# Side-chain changes at an antibody interface with a tetracycline repressor-like domain

A surface that mixes exposed hydrocarbon with charged groups poses a double problem: a binder must cover the nonpolar side chains without burying the neighbouring charges unpaired. The site considered here, where leucine, methionine and proline lie among acidic residues and lysines, belongs to a tetracycline repressor-like C-terminal domain-containing protein from a Verrucomicrobiota bacterium. The binder is an antibody Fv. All structures and effects are computational predictions, and no binding has been measured.

Target sequence: MDALFSPTIPPLERFDRYFDHVRDRLAELQRECGSILGCPLLSIGSEVSTQDKVVRDTVDRIFDRKIKYFESAIQDAHAQGLIEAPDPQAKAKTLFACYHGTLAQARIQNDLELLRNFKEIAMDVLGAKPAVTALS

Starting Fv: VH: QVQLKESGPGLVAPSQSLSITCTVSGFPYKSYVVHWVRQPPGKGLEWLGIILYFGKKFYDSALMSRLSISKDNSKSQVFLKMNSLQSTDTAMYYCASAAEDLGYPLEYWGQGTLVTVSA VL: DVLMTQTPLSLPVSLGDQASISCRSSQILVTTAGVILLEWYLQKPGQSPKLLIYKASNRASGVPDRFSGSGSGTDFTLKISGVEAEDLGVYYCFQSRYNPNTFGGGTQLEIK

A model of the two together, with the target as the first chain:
Amino acid sequence: MDALFSPTIPPLERFDRYFDHVRDRLAELQRECGSILGCPLLSIGSEVSTQDKVVRDTVDRIFDRKIKYFESAIQDAHAQGLIEAPDPQAKAKTLFACYHGTLAQARIQNDLELLRNFKEIAMDVLGAKPAVTALS
Amino acid sequence: QVQLKESGPGLVAPSQSLSITCTVSGFPYKSYVVHWVRQPPGKGLEWLGIILYFGKKFYDSALMSRLSISKDNSKSQVFLKMNSLQSTDTAMYYCASAAEDLGYPLEYWGQGTLVTVSA
Amino acid sequence: DVLMTQTPLSLPVSLGDQASISCRSSQILVTTAGVILLEWYLQKPGQSPKLLIYKASNRASGVPDRFSGSGSGTDFTLKISGVEAEDLGVYYCFQSRYNPNTFGGGTQLEIK
């Protein structure tokens, strides 16, 4: 995470590097094992976290750390005027949820192509500049 | 250094389509954006659209039904297509770009390519 | 669309004079992060436009310090102290806060 999200890298390119890294790791596992392994933390967390406080607390800490990397990049992009994200933490949580939902779907369907499309979805979630309506 | 070059058809008949290619080189990162701008002879600059880093696009609202911007990352090329050309589409067409961390200014410009729409 | 109104349309000057060009937008150009998405471009005769000022007041690389940008909200100004012959051409303001992005109508800087 630290090398992929270095502040010397343009903030939106940090996400591109991260998504490529994860996809490449999953492609390697698919060649070795014949199937896509999803996020083990998300799979375990969704199945057992309602039943075990220790698992819930551990998953929460790991997710919070990853979300903070997303938040830092979103804050940088917002401060530079690249996106409109006045609540970078909320935006980071939303992006994290969409990304991990895509990972879960890719595992269920054993289909890496679902990850290829995520970058455009990520840009929609990060936000575009506001449109001016005809009422301007 | 950063360089952009437009390549277009020159002369095009009315009602036909325009295709222009912008070739981009010299950025140290792949997080650059490309704007398209045109200038009718003797007139001011008109913004046409932008393609962002991940392929998100925005267009001029009056022209959006006729415009399409696309990109081929393997060739570092960005394409402008405009359908249903009229004589009022005669203009110098520019591509311009910046790294995304600069707030999308038109920092680097191509030399432009003249497109004439004439019967 | 955001309307960008430049005044004057033509600005005759003598070399060495100070020049001032106004741009007014129909919408506020500051983001919630405090970034002003207003730029100035110069197009010299027969050339492509060049970026002079971004974020209302920052000079682009290689732009002489005789160029300065100012303004906030909807009113913006480009000033040139000590106009030189190489400064002649058409100046455009440009907003990139809203889609579609829009240019002002241009101001021709010319010798008296």

Numbering is sequential along each chain. Each mutant is compared with the baseline, the best design up to that point.

## Heavy-chain Y29V

Y29V is predicted to weaken binding. In CDR-H1, Y29 lies against target P10 and E13, whereas the valine mutant cannot be placed reliably. A short, branched side chain probably cannot cover the same surface as the ring.

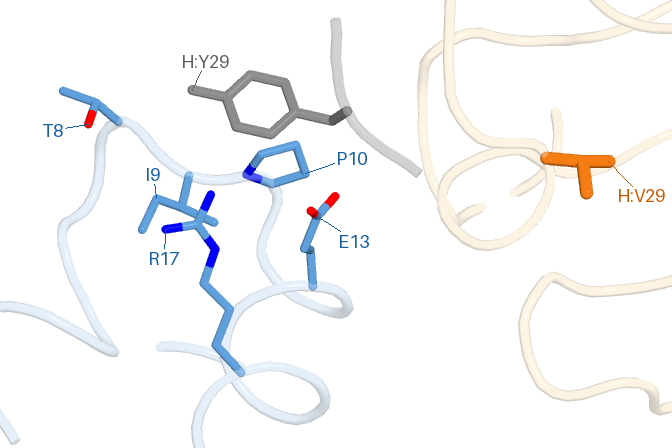
Heavy-chain Y29V overlaid on the baseline pose, with the old side chain gray, the new one orange and target residues, including P10, E13 and R17, blue. These views use one predicted model apiece and draw its polar contacts as dashes; a bond that most other predictions lack is treated as absent in the text.

## Heavy-chain G55N + light-chain S96T

With G55N+S96T, predicted binding is improved, and this mutant becomes the baseline. Heavy-chain position 55 makes no steady contact before or after, and light-chain 96 keeps its backbone hydrogen bond to target K129. Light-chain Q27 and L37 gain contacts with target V132 and K129, respectively, while heavy-chain K30 loses its hydrogen bond to target E13. The benefit appears indirect, and this comparison does not separate the changes.

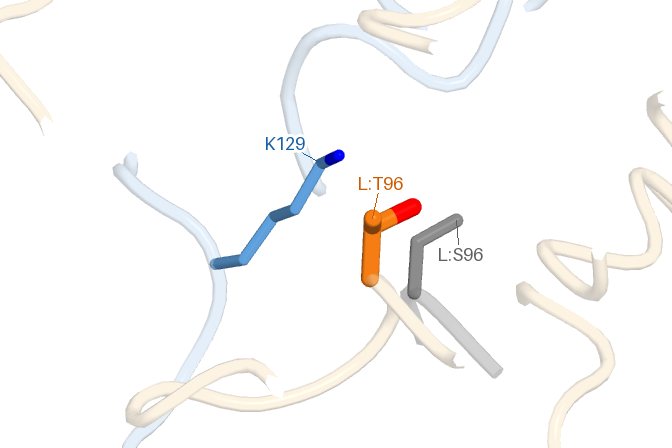
Light-chain S96T beside target K129.

## Heavy-chain Y29I+F54Y

The modelled interaction gets much weaker with Y29I+F54Y. In the baseline, Y29 covers target P10 and E13, and F54 of CDR-H2 sits among target F15, D16, K119 and M123. The mutant has no dependable binding geometry. Losing the first ring, adding a hydroxyl to the second, or both may be responsible.

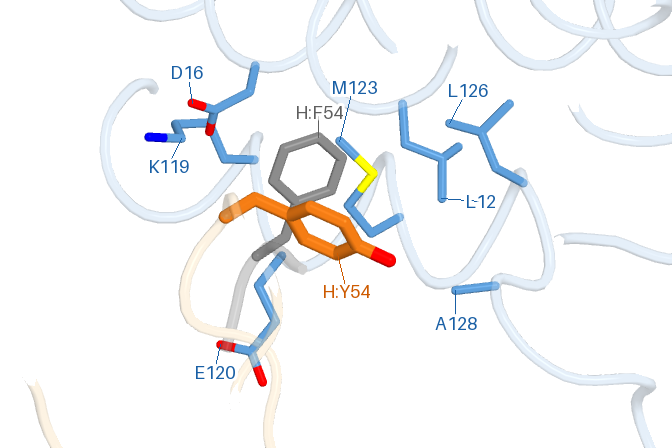
Heavy-chain F54Y among target residues including L12, D16, K119 and M123.

## Heavy-chain K56Y

K56Y is predicted to be strongly deleterious. This CDR-H2 lysine lays its hydrocarbon stem against target M123 and forms a salt bridge with target D124. The mutant's placement is uncertain, but tyrosine cannot supply the positive charge, which plausibly explains the loss.

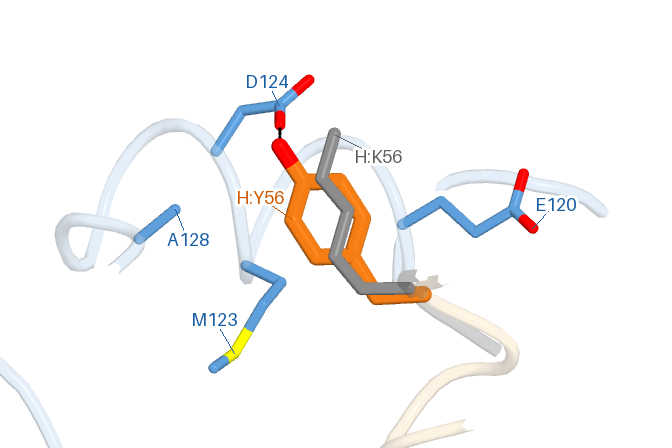
Heavy-chain K56Y with target E120, M123, D124 and A128.

## Heavy-chain G103D+Y104W

Predicted binding is greatly reduced by G103D+Y104W. In CDR-H3, G103 only grazes target Q80, L82 and K129, while Y104 rests on the latter two. No reliable complex emerges for the mutant. There may be too little room for an added carboxylate or a larger ring.

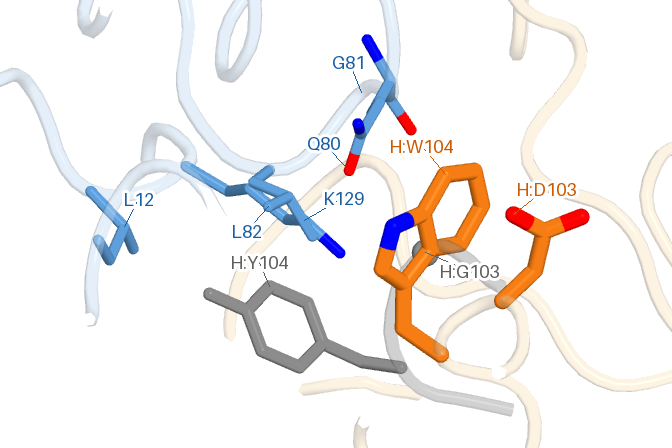
Heavy-chain G103D+Y104W overlaid on the baseline pose near target Q80, L82 and K129.

## Light-chain A33M+L37F

A33M+L37F is predicted to weaken binding severely. In CDR-L1, A33 touches target H78 and L37 touches target K129. Both replacements are bulkier, so crowding is possible, although the mutant is too poorly positioned to show it.

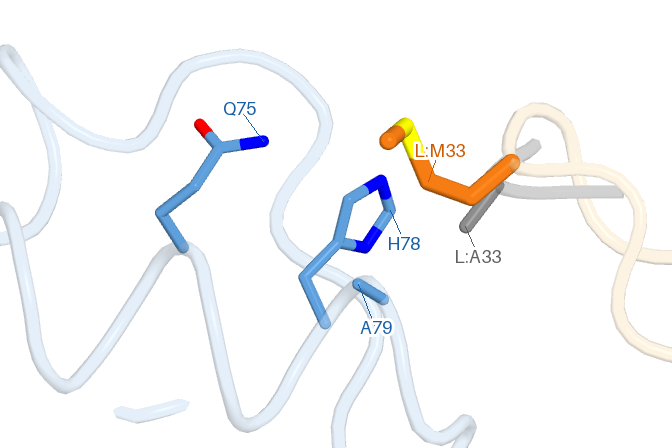
Light-chain A33M overlaid on the baseline pose near target Q75, H78 and A79.

## Heavy-chain G103V + light-chain A33P+T96V

G103V+A33P+T96V makes the modelled interaction far weaker. In the baseline, heavy-chain G103 skims the target, light-chain A33 meets target H78, and the light-chain T96 backbone bonds to target K129. The new contacts cannot be assigned with confidence. Removing a glycine and adding a proline both restrict the backbone and could distort these loops.

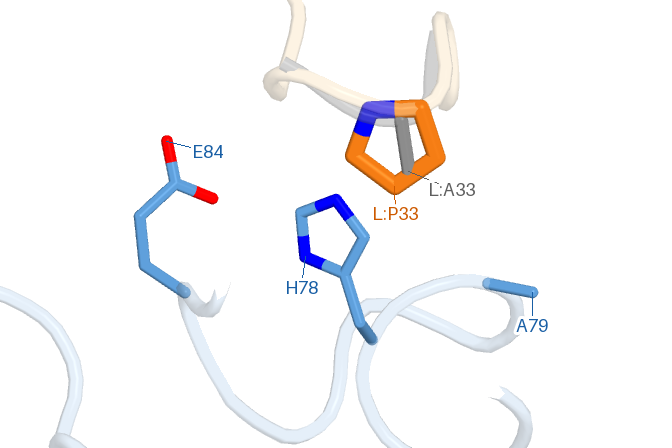
Light-chain A33P overlaid on the baseline pose near target H78, A79 and E84.

## Heavy-chain P105A

P105A is predicted to strengthen binding and is carried forward. Neither residue at this CDR-H3 position makes a lasting target contact. Elsewhere, heavy-chain K30 regains its backbone hydrogen bond to target E13, and heavy-chain Y53 and F54 reach target L82 and L12, respectively. The light-chain Q27 and L37 contacts are lost. Releasing the proline constraint may let the heavy chain settle more closely onto the leucines.

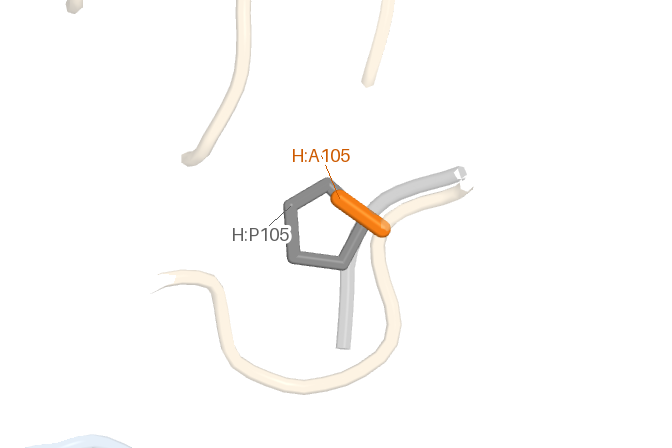
Heavy-chain P105A, with no target residue near enough to be drawn.

## Heavy-chain F54H+Y104W

With F54H+Y104W, predicted binding is sharply reduced. Baseline F54 contacts target L12, D16, K119 and M123, while Y104 lies on target L82 and K129 and hydrogen-bonds to the L82 backbone. The mutant docks differently: H54 meets target L4, R17, D20, H21 and D24, and W104 meets target A27, R31 and L112. The shift suggests that one or both original rings help fix the orientation.

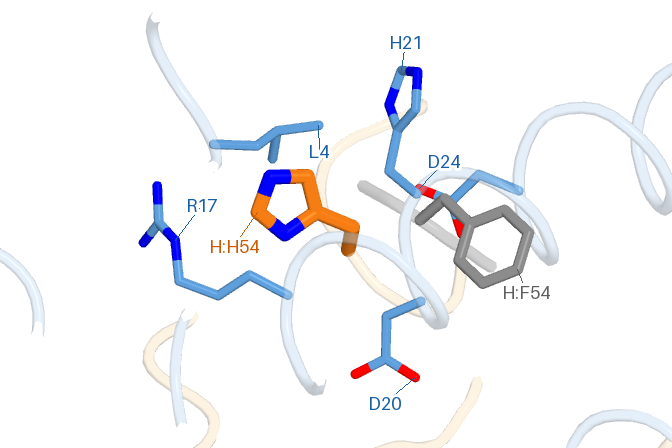
Heavy-chain F54H near target L4, R17, D20, H21 and D24, with the baseline binder overlaid on the new pose.

## Heavy-chain S31R+F54M + light-chain T32F

S31R+F54M+T32F is predicted to be highly deleterious. Heavy-chain S31 and light-chain T32 normally hydrogen-bond to target E13 and E84, respectively, through both backbone and side chain. The mutant, which finds no convincing orientation, loses both hydroxyls as well as the heavy-chain ring that covers target L12 and M123. Any of these losses could contribute.

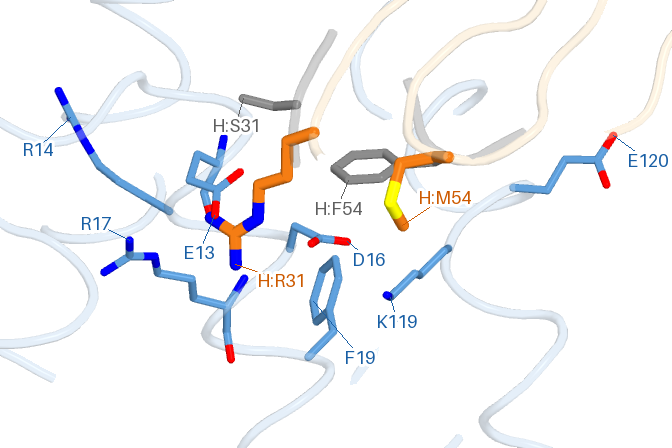
Heavy-chain S31R+F54M overlaid on the baseline pose near target E13, D16, R17 and K119.

## Light-chain T96S

Predicted binding is essentially unchanged by the reversion T96S, and the baseline keeps threonine. The backbone hydrogen bond to target K129 persists, and light-chain N99 gains a bond to the same lysine. The methyl group thus seems dispensable. This hints that heavy-chain G55N supplied the earlier gain, although the background now also includes heavy-chain P105A.

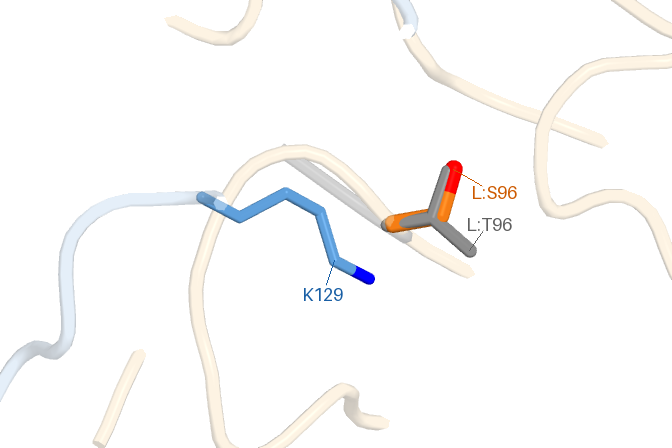
Light-chain T96S beside target K129.

## Heavy-chain Y29H+Y104N

Y29H+Y104N is predicted to weaken binding greatly. H29 still lies on target P10 and E13 and adds a hydrogen bond to E13, but loses tyrosine's contact with target R17. N104 scarcely reaches target L82 and K129 and lacks the bond to the L82 backbone. Heavy-chain S31 also trades its bonds to target E13 for one to D16, and heavy-chain Y53 leaves target L82. The new polar contacts apparently do not compensate for lost aromatic packing.

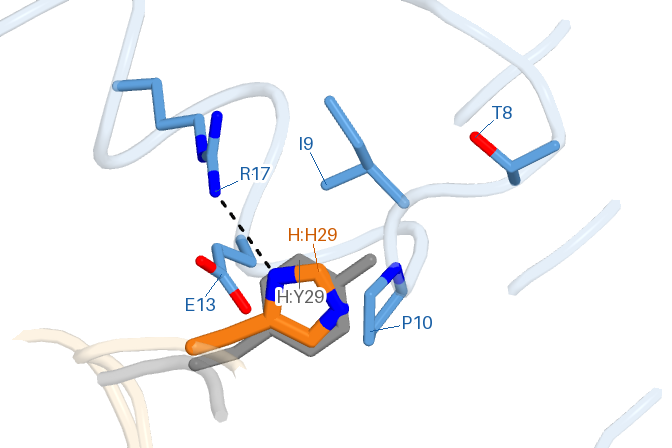
Heavy-chain Y29H near target P10, E13 and R17.

## Heavy-chain L106M+E107Q + light-chain N101D

The modelled interaction gets stronger with L106M+E107Q+N101D, which becomes the baseline. In CDR-L3, N101 only brushes target K129, whereas D101 forms a salt bridge with it. Heavy-chain 106 and 107 have no persistent target contact in either form. Heavy-chain F58 gains packing on target K129 and light-chain Q27 on target V132, while light-chain N99 loses a backbone bond to that valine. The new charge pair is a plausible cause, but no mutant isolates it.

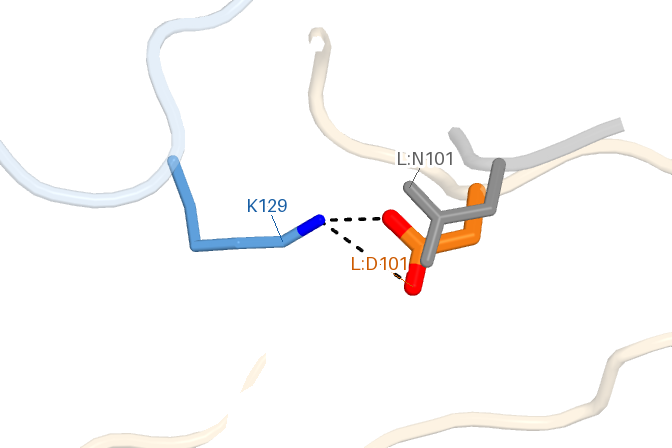
Light-chain N101D beside target K129.

## Heavy-chain L52F + light-chain T32E

L52F+T32E is predicted to be deleterious. Heavy-chain F52 keeps leucine's contact with target M123 but loses target K129, as does heavy-chain F58. Light-chain E32 touches target E84 and P86, but replaces threonine's hydrogen bonds to E84 with a nearby like charge. Repulsion and poorer packing around the lysine may both matter.

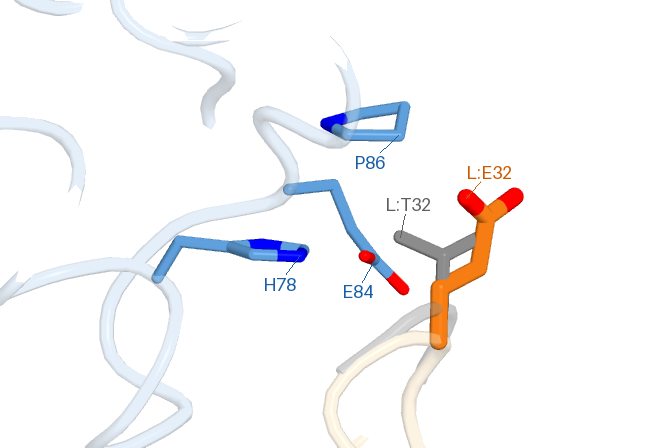
Light-chain T32E with target H78, E84 and P86.

## Heavy-chain Y53L+E100Q+Y104P

Predicted binding is much reduced by Y53L+E100Q+Y104P. Y53 spans target L12, L82 and M123, whereas L53 reaches only L12. Q100 lacks the hydrogen bonds that E100 makes to the backbone of target L12 and E13, and P104 gives up tyrosine's packing and its bond to target L82. Together the changes seem to uncover much of the hydrophobic patch.

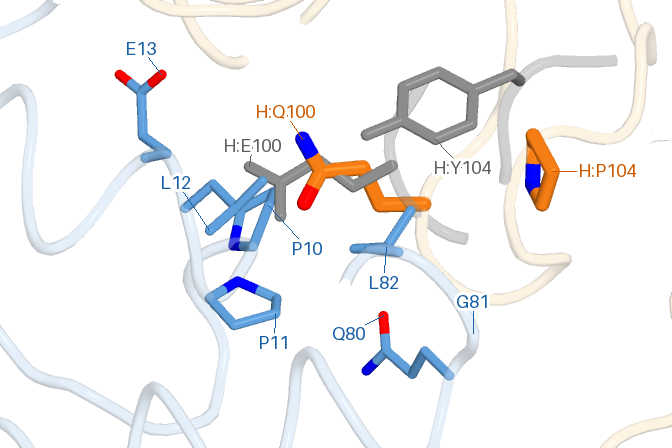
Heavy-chain E100Q+Y104P near target P10, L12, E13, G81 and L82.

## Heavy-chain F58Y

F58Y is predicted to be about neutral and is not retained. F58 rests on target K129, while Y58 makes only glancing contact with target D124, A128 and K129. Light-chain T96 also loses its backbone bond to that lysine. The contacts do not explain why these losses are tolerated.

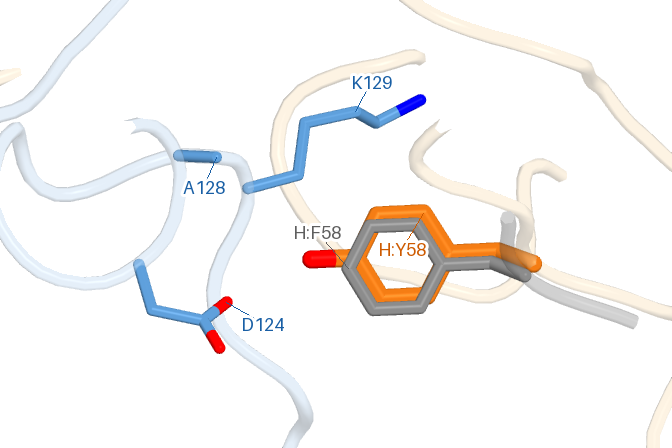
Heavy-chain F58Y with target D124, A128 and K129.

## Heavy-chain G55N+P105A+L106M+E107Q + light-chain S96T+N101D

The best design carries these changes, and its predicted binding is greatly improved over the start, with a confidently modelled interface.

Final Fv: VH: QVQLKESGPGLVAPSQSLSITCTVSGFPYKSYVVHWVRQPPGKGLEWLGIILYFNKKFYDSALMSRLSISKDNSKSQVFLKMNSLQSTDTAMYYCASAAEDLGYAMQYWGQGTLVTVSA VL: DVLMTQTPLSLPVSLGDQASISCRSSQILVTTAGVILLEWYLQKPGQSPKLLIYKASNRASGVPDRFSGSGSGTDFTLKISGVEAEDLGVYYCFQTRYNPDTFGGGTQLEIK

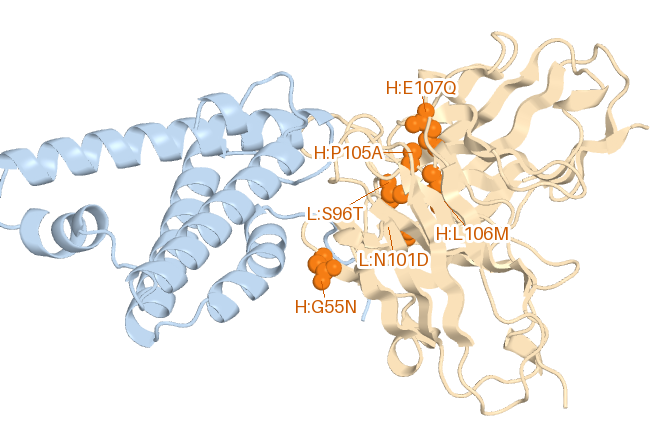
The whole final complex, with the target pale blue, the binder pale orange and side chains that differ from the start as orange spheres.

The predictions favor an aromatic centre, with heavy-chain Y53, F54 and Y104 over the patch formed by target L12, L82 and M123, and heavy-chain Y29 on target P10 and E13. Around it they favor complementary charges: heavy-chain K56 at target D124 and, probably, light-chain D101 at target K129. Small hydroxyl residues at heavy-chain 31 and light-chain 32 suit target E13 and E84, and a carboxylate at heavy-chain 100 suits the backbone of target L12 and E13. Positions without direct contact also matter, since alanine is preferred to proline at heavy-chain 105.

The predictions disfavor replacing the central rings, removing the positive charge at heavy-chain 56, placing an acid beside target E84, and adding bulk or rigidity at heavy-chain 103 or light-chain 33. These preferences are clearest at heavy-chain 29, 56 and 105, where single changes isolate them; the rest are inferred from combined changes and modelled contacts.